Side-chain swaps in a nanobody against a Burkholderiales DNA-binding protein

The target was a DNA-binding protein from Burkholderiales.

Target sequence: MTDDLARELNEQFVQQFGPILSSAELVKALGYSSMAAYRQAITRDTVPVPLFQIRNRRGRFALARDVAIWLSEQRRSATMGGSARSTNDAK

Starting nanobody, numbered sequentially along the chain: EVQLVESGGGQVETGGSLRLSCQASGSVLDSGEMAWFRQRPGKEREFVATILTGFGITTYGSSVKGRFTISRDNAKSTVYLQMNSLKPEDTAVYYCYAFHDGKKSWGQGTQVTVSS

The predicted pose of the binder on its target:
């Protein structure tokens, strides 16, 4: 069942953007407030999906499938009572 | 930190409709995810619907697909959950959720009660 959610998301990403997401799409999909915040996450190695470079193209890219899988896991984590939640969970 | 304020809960008869609203602070409607979860009496919190706010991509939990619709109004910084064909088993506290800038935020919840 969890694979179905990731597959559904991946199909929607591929339909709209293709199988590879650019930095602009990654900023939005992964929820960064800005390109600068995303670049800082790259420097800190905290981007939650594998990134790669493409010859003769600027920036970092990720597979739509990997982003879809990660988003799917975030939903499952949120339903499990938040053992990984911050101290602000009571809010 | 994103602050989330839910509204629109209440009591409704089986087969009826309600529209929940979640007003968000900041720029969360530009990137990331907003969602609705619910907690039914005696049950764990469960996923209801999500929208990837930068793209408008939506997905739904199987028990609500076809009956509930998540949408957004960026000008009002608001995400909606239109709930149609309500059933007693939809009775729950509904929570707004946001993931933005690496942080998870939850609203306080709004009660929905569906009577027989």
């Amino acid at each position: 069942m969890t694979d179905d959610l990731a597959r559904e998301l991946n199909e929607q990403f591929v339909q709209q953007f293709g199988p590879i997401l650019s930095s602009a799409e990654l900023v939005k999909a992964l929820g960064y407030s800005s390109m600068a915040a995303y670049r800082q996450a790259i420097t800190r190695d905290t981007v939650p999906v594998p990134l790669f470079q493409i010859r003769n193209r600027r920036g970092r890219f990720a597979l739509a499938r990997d982003v879809a899988i990660w988003l799917s896991e975030q939903r499952r984590s949120a339903t499990m009572g938040g053992s990984a939640r911050s101290t602000n969970d009571a809010k | 930190e994103v602050q989330l304020v839910e509204s629109g809960g209440g009591q409704v008869e089986t087969g009826g409709s309600l529209r929940l609203s979640c007003q968000a602070s900041g720029s969360v409607l530009d990137s990331g995810e907003m969602a609705w979860f619910r907690q039914r009496p005696g049950k764990e919190r469960e996923f209801v619907a999500t929208i990837l706010t930068g793209f408008g991509i939506t997905t739904y939990g199987s028990s609500v697909k076809g009956r509930f619709t998540i949408s957004r109004d960026n000008a009002k910084s608001t995400v909606y959950l239109q709930m149609n064909s309500l059933k007693p088993e939809d009775t729950a506290v509904y929570y707004c959720y946001a993931f933005h800038d690496g942080k998870k935020s939850w609203g306080q919840g709004t009660q929905v009660t569906v009577s027989s």

All structures and binding effects described here were predicted by computation, and none was measured.

The first trial combined D30Y in the binder's CDR1, T59Y in CDR2 and D101M in CDR3, and the predicted outcome for target engagement was a loss. D30 had only grazed target K28, but T59 had rested against target E8 and L9 and hydrogen-bonded to R75, while D101 had bonded to the target loop at G31 and S33. With larger side chains at all three positions, the binder could not be placed reliably, and no single swap could be blamed. The starting design remained the baseline.

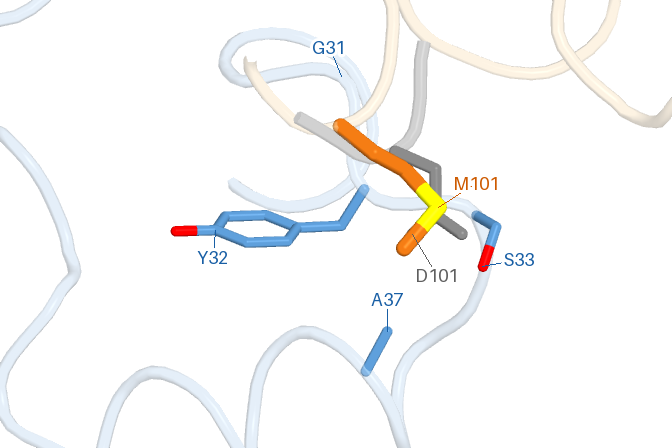
D101M near target G31, Y32, S33 and A37, with the old side chain in gray, the new one in orange and target residues in blue. Only one of the repeated predictions is pictured each time, with dashes for its possible hydrogen bonds; the text goes by what most predictions agree on, which may be fewer bonds.

Following G32A in CDR1, the complex was predicted to be less stable. The binder's G32 had made a main-chain hydrogen bond with target K28, and the alanine variant had no convincing bound structure. Alanine can form the same bond, so I suspect that its methyl group lacked room or that the loop needed a conformation easier for glycine. Glycine stayed.

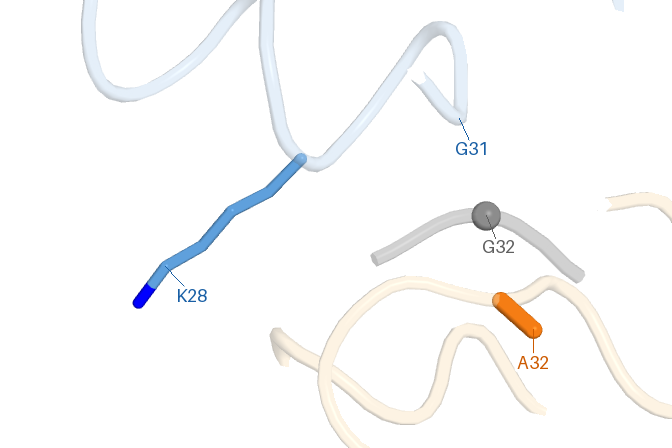
G32A beside target K28 and G31.

With K104R in CDR3, predicted affinity increased relative to the baseline. The lysine had hardly reached target Q74 and S77, whereas the arginine hydrogen-bonded to both. The charge was the same, so the gain probably came from the guanidinium group, which reaches further and spreads its donors widely enough to bridge neighbouring turns of a helix. This variant became the baseline.

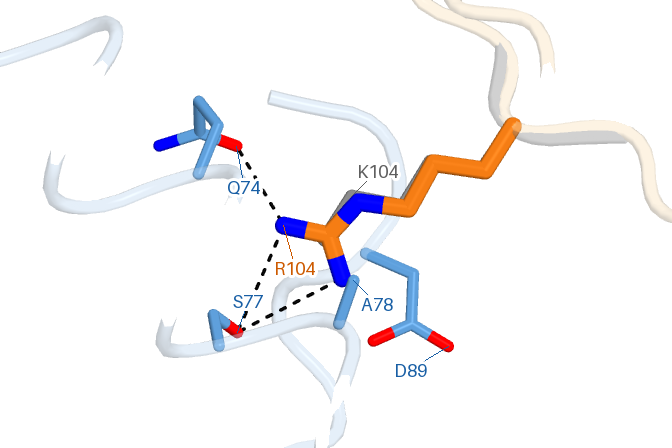
K104R with target Q74, S77, A78 and D89.

When D30Y, F55T and F99Y went into the binder together, predicted affinity fell sharply, and no dependable pose emerged. D30 had been marginal, and F99 in CDR3 had leaned on target W70. F55 in CDR2 had covered a broad patch formed by target F13, F17, E25, K28 and A29. A small, polar threonine would cover that patch poorly, but either tyrosine could also have contributed. All three swaps were discarded.

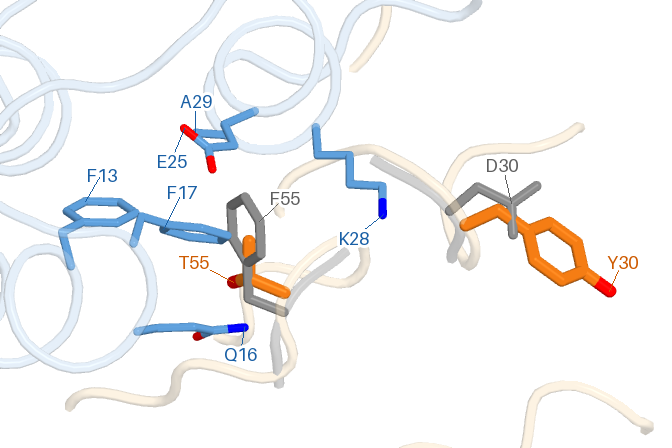
F55T and D30Y with target F13, Q16, F17, E25, K28 and A29.

The D101L variant's predicted affinity decreased steeply. The binder's aspartate had hydrogen-bonded to target S33, alongside a main-chain bond to target G31, and with leucine the binding mode became uncertain. Leucine has no polar side-chain atoms, but missing bonds need not have been the cause. Forcing a bulky, greasy group against a closely held polar loop could have been enough. The aspartate was kept.

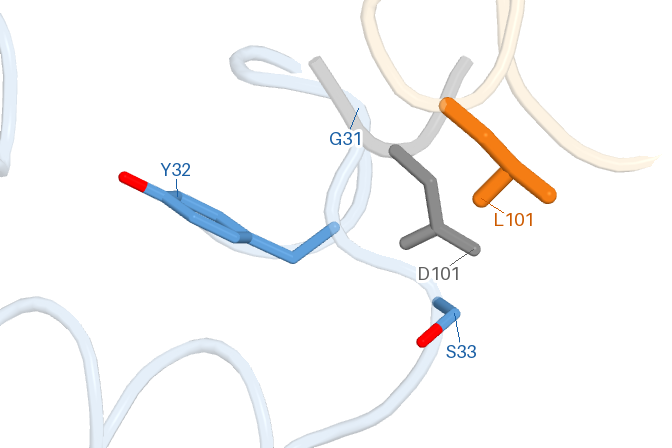
D101L beside target G31, Y32 and S33.

The binder bearing I57V in CDR2 was predicted to engage the target far less tightly than the baseline did. The isoleucine had nestled among target Q12, F13 and Q16, along one face of a helix. Valine is only one carbon smaller, yet the variant could not be positioned with confidence. That suggested a snug fit, although the contacts alone did not explain so large a penalty. I57 stayed.

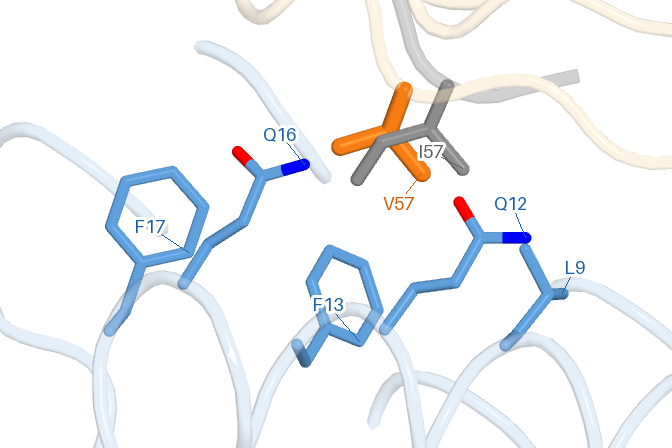
I57V among target L9, Q12, F13, Q16 and F17.

The predicted outcome of I57G was a large loss, again without a trustworthy pose. Glycine removed the whole side chain that had met target Q12, F13 and Q16, and would also have made the binder's backbone more flexible. Taken with valine, this implied that the site needed the full nonpolar volume of isoleucine, which was retained.

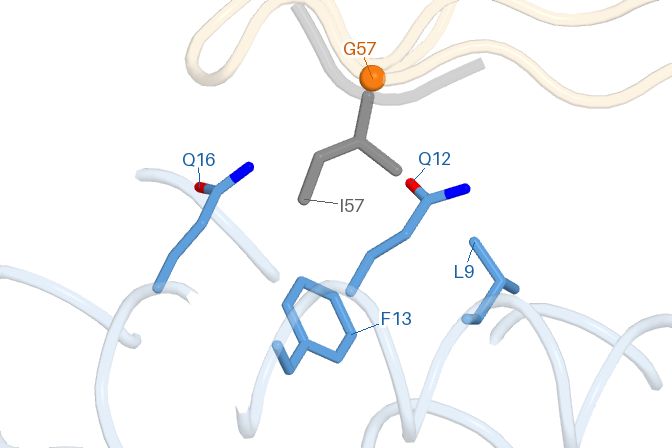
I57G with target L9, Q12, F13 and Q16.

Following L52R in CDR2, the modelled complex was much less stable. The leucine had lain against target F13 and L71, hydrophobic residues from different helices, and the arginine variant found no reliable placement. A long, charged side chain would be costly to bury there, and the nearby target R75 may have repelled it. The swap was dropped.

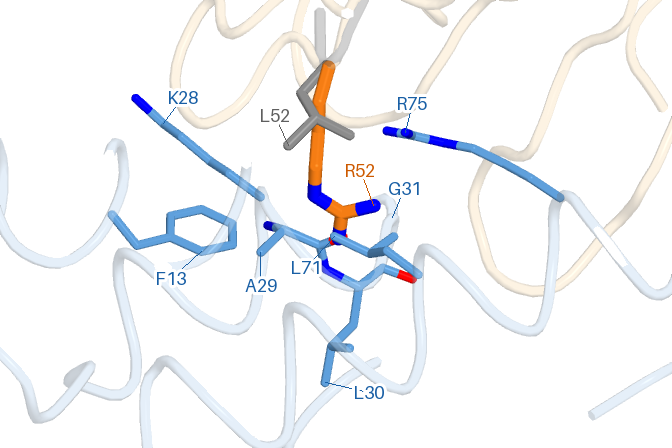
L52R laid onto the earlier design's pose, with target F13, K28, A29, L30, G31, L71 and R75.

With T59L in CDR2, predicted affinity rose above the baseline. The threonine had touched target L9 and hydrogen-bonded to R75; leucine gave up that bond and settled against both E8 and L9. Elsewhere, the binder's S31 and R104 gained hydrogen bonds to the target backbone, and its L52 moved from target L71 to L9. Its F37 and T50 lost their packing on target A78 and R75, respectively. A better nonpolar fit apparently outweighed the losses, and L59 joined R104 in the baseline.

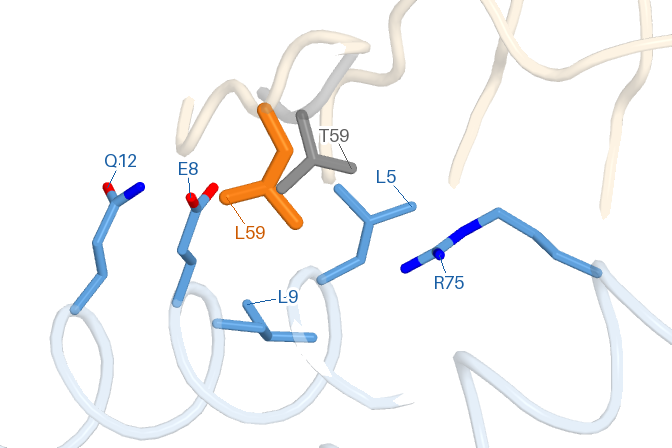
T59L with target L5, E8, L9, Q12 and R75.

When F55Y was put into the binder, predicted affinity dropped a long way. Tyrosine adds only a hydroxyl to the ring that had sat among target F13, F17, E25, K28 and A29, yet no credible complex resulted. The likeliest reading was that the pocket offered neither extra depth nor a well-placed partner for a buried polar group. The baseline was unchanged.

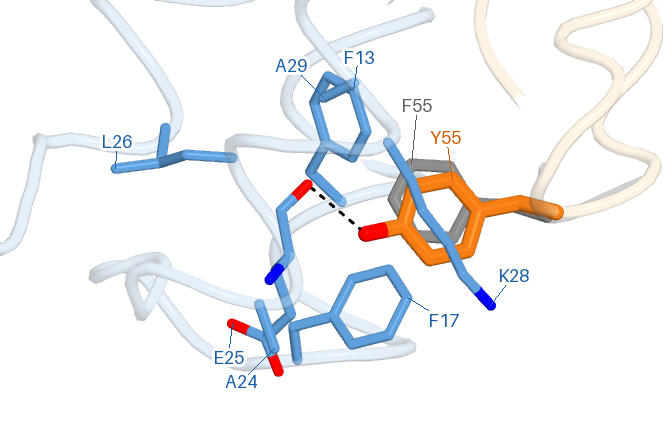
F55Y among target F13, F17, A24, E25, L26, K28 and A29.

The L59I variant's predicted affinity decreased greatly. Isoleucine kept the contacts with target E8 and L9 and even added L5, while the binder's T50 returned to target R75. However, the binder's S31 and R104 lost their recently gained bonds to the target backbone, and its W106 left target T79. Branching closer to the main chain may have shifted how the binder sat, but these small changes did not fully account for the drop. Leucine stayed.

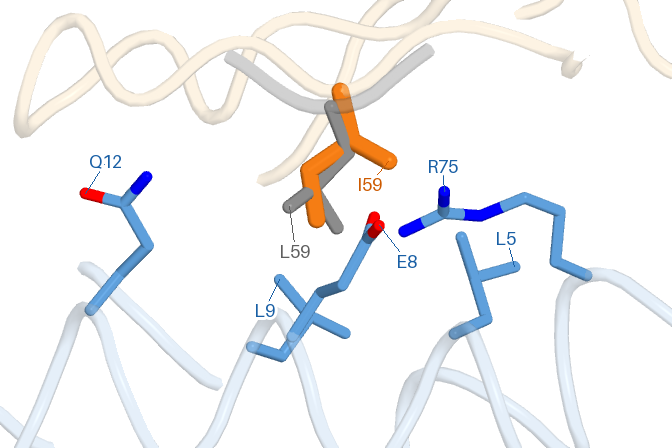
L59I with target L5, E8, L9, Q12 and R75.

The binder bearing G54E in CDR2 was predicted to engage the target less tightly than the baseline did. Glycine had scarcely met target K28, and glutamate lay against it without forming a salt bridge. The binder's D30 and T50 picked up contacts, but its I57 lost target Q16, its W106 lost T79, and its S31 lost the bond to G31. Replacing a flexible glycine may have disturbed the loop for little electrostatic return. The swap was not kept.

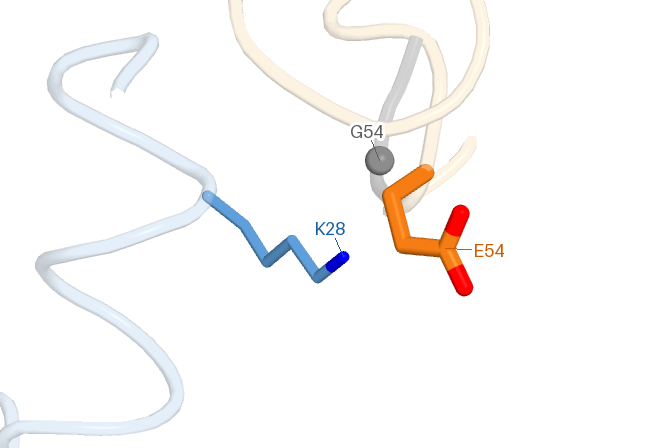
G54E beside target K28.

The predicted outcome of S31R in CDR1 was a severe loss. The serine had tucked against target K28 and G31 and hydrogen-bonded to the backbone of G31 and Y32. The arginine variant had no well-defined pose. A site so close to the target's main chain probably suited a short polar group, and arginine would also have brought positive charge near K28. Serine remained.

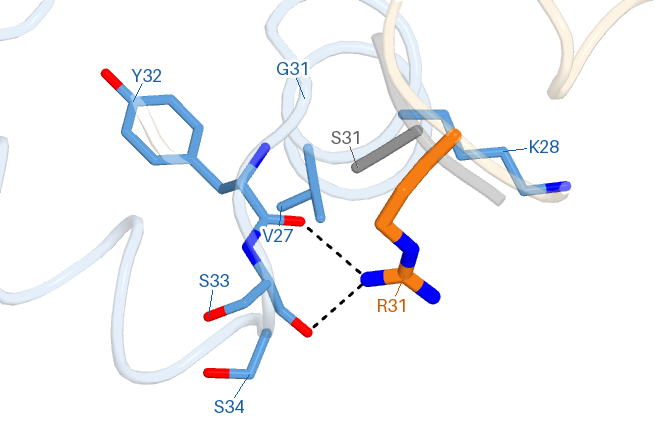
S31R with target V27, K28, G31, Y32, S33 and S34.

Following F99Q in CDR3, the complex was predicted to be more stable. Phenylalanine had packed against target W70 and L71. Glutamine kept W70, let go of L71 and hydrogen-bonded to the backbone of target L30. The binder's L59, Y97 and R104 also gained packing on target L5, R75 and Q74, respectively, although its S31 lost the bond to target G31. The site seemed to reward a slimmer side chain with a polar tip, and Q99 entered the baseline.

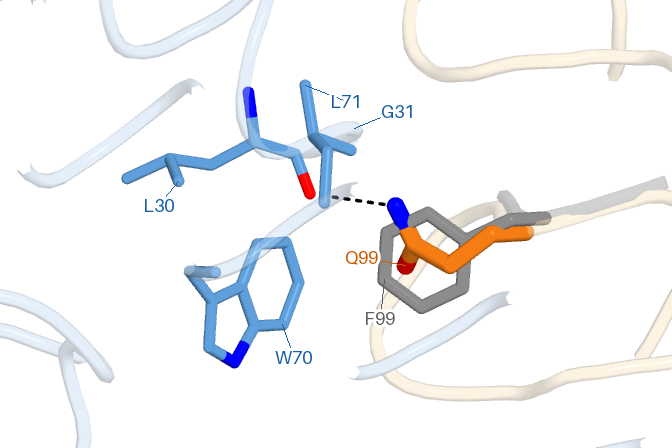
F99Q with target L30, G31, W70 and L71.

With E33M in CDR1 and T50D and F55L in CDR2, predicted affinity increased over the baseline. The binder's E33 had formed a salt bridge with target R75, whereas methionine merely brushed target L71. The bridge passed to D50, where threonine had made little contact. L55 held on to target F17, K28 and A29 but no longer reached F13 or E25.

Around these swaps, the binder's Q99 gained a hydrogen bond to target Q74 and its F37 moved from target R75 to A78, while its L52 lost target L9 and its Y97 lost R75. The acidic partner for R75 had in effect been relocated, and position 55 had stayed nonpolar. None of the swaps was tested alone, so the credit belonged to the set, which became part of the baseline.

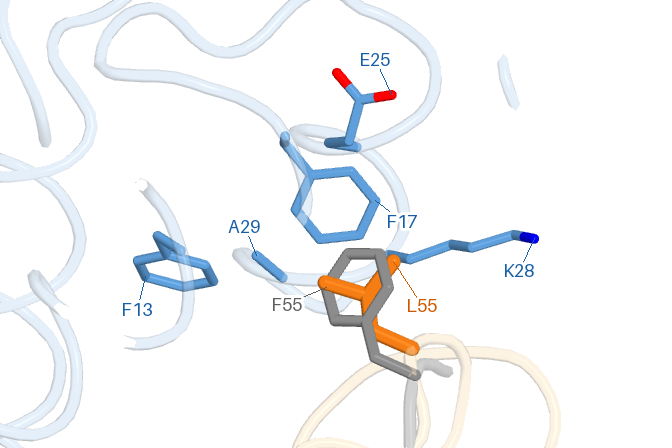
F55L with target F13, F17, E25, K28 and A29.

When D30T went into CDR1, predicted affinity roughly held. Like the aspartate, threonine only skimmed target K28. Removing the negative charge made little difference, which suggested that being near the lysine had not amounted to a useful ion pair. With nothing gained, the baseline kept D30.

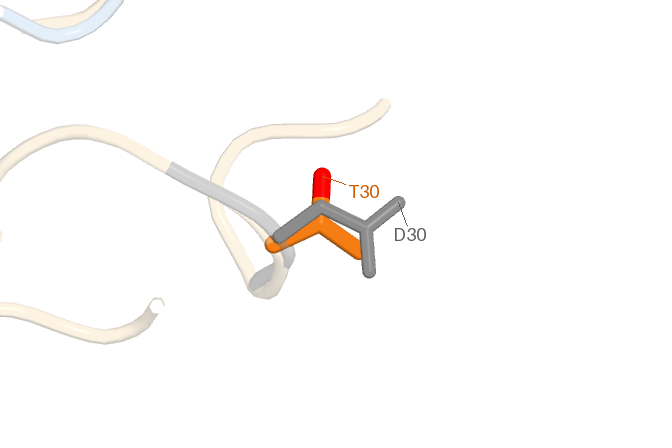
D30T, with no target residue close enough to be drawn.

The D101G variant's predicted affinity was about maintained. Glycine lost the aspartate's hydrogen bonds and packing with target S33 but preserved the main-chain bond to target G31. This put the leucine result in perspective, albeit on a different baseline: the side-chain bonds looked dispensable, so nonpolar bulk had more likely been the trouble. D101 stayed, since glycine offered no advantage.

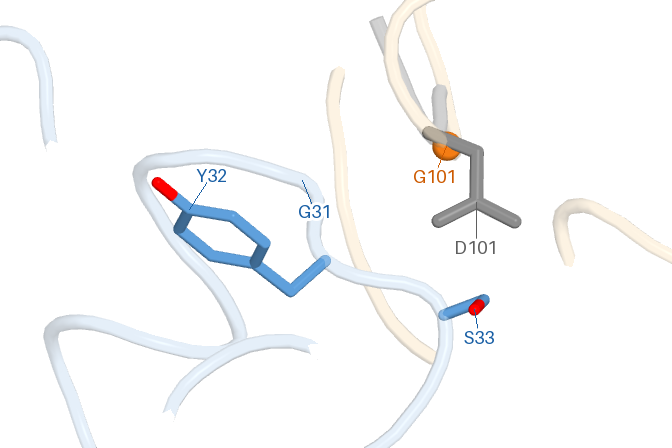
D101G beside target G31, Y32 and S33.

The binder bearing T58Q in CDR2 was predicted to engage the target about as tightly as the baseline did. Both residues hydrogen-bonded to target Q12 through their own backbone, so the identity of the side chain evidently mattered little. Threonine was retained.

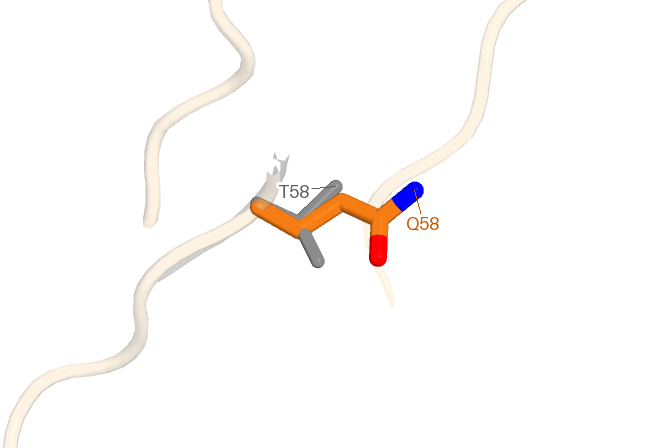
T58Q, with no target residue close enough to be drawn.

The predicted outcome of L52Q was a loss. Leucine had touched both target F13 and L71, whereas glutamine kept only L71, and a new contact between the binder's I57 and target F17 did not compensate. As with arginine, a polar group seemed ill suited to this hydrophobic spot, though the neutral amide did less harm. Leucine was kept.

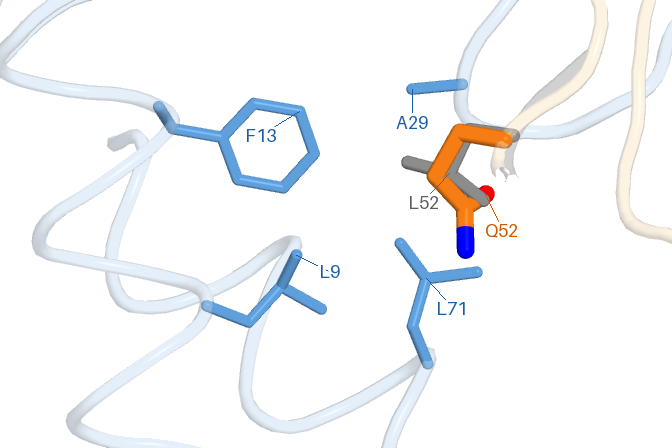
L52Q with target L9, F13, A29 and L71.

The best design of the run carried E33M, T50D, F55L, T59L, F99Q and K104R. It was predicted to bind far better than the starting nanobody, with a confidently modelled interface.

Final sequence: EVQLVESGGGQVETGGSLRLSCQASGSVLDSGMMAWFRQRPGKEREFVADILTGLGITLYGSSVKGRFTISRDNAKSTVYLQMNSLKPEDTAVYYCYAQHDGKRSWGQGTQVTVSS

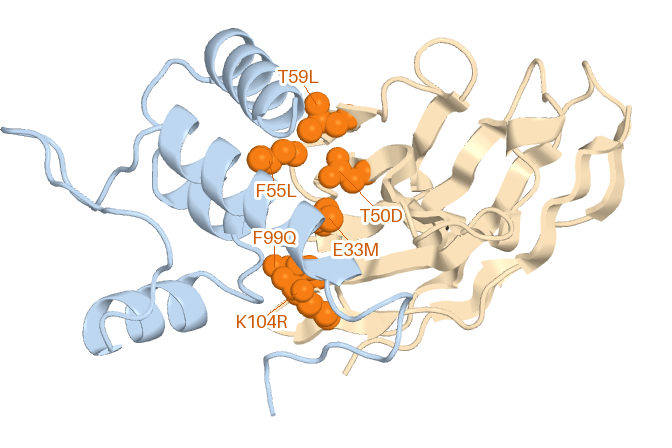
The whole final complex, with the target in pale blue, the binder in pale orange and side chains that differ from the start as orange spheres.

For this target, the predictions favored a closely fitted nonpolar CDR2: L52 against target F13 and L71, leucine or phenylalanine at 55 against F17, K28 and A29, I57 against Q12, F13 and Q16, and L59 against E8 and L9. Shape mattered as well as hydrophobicity, since valine at 57 and isoleucine at 59 both fared badly. The binder's framework added support, with F37, F47 and W106 on the target helices and K65 paired with target E8.

Around that core, the predictions favored well-placed polar groups on the binder: an acid for target R75, supplied in the end by D50, glutamine at 99 for target Q74, and arginine at 104 for Q74 and S77. The target's stretch from K28 to S33 was held largely through its backbone and suited small residues, namely S31, G32 and aspartate or glycine at 101. Binder positions 30 and 58 accepted modest polar replacements without benefit. The predictions argued against added bulk at 31, 32 or 101, polar groups at 52, glutamate at 54, tyrosine at 55 and any trimming of I57.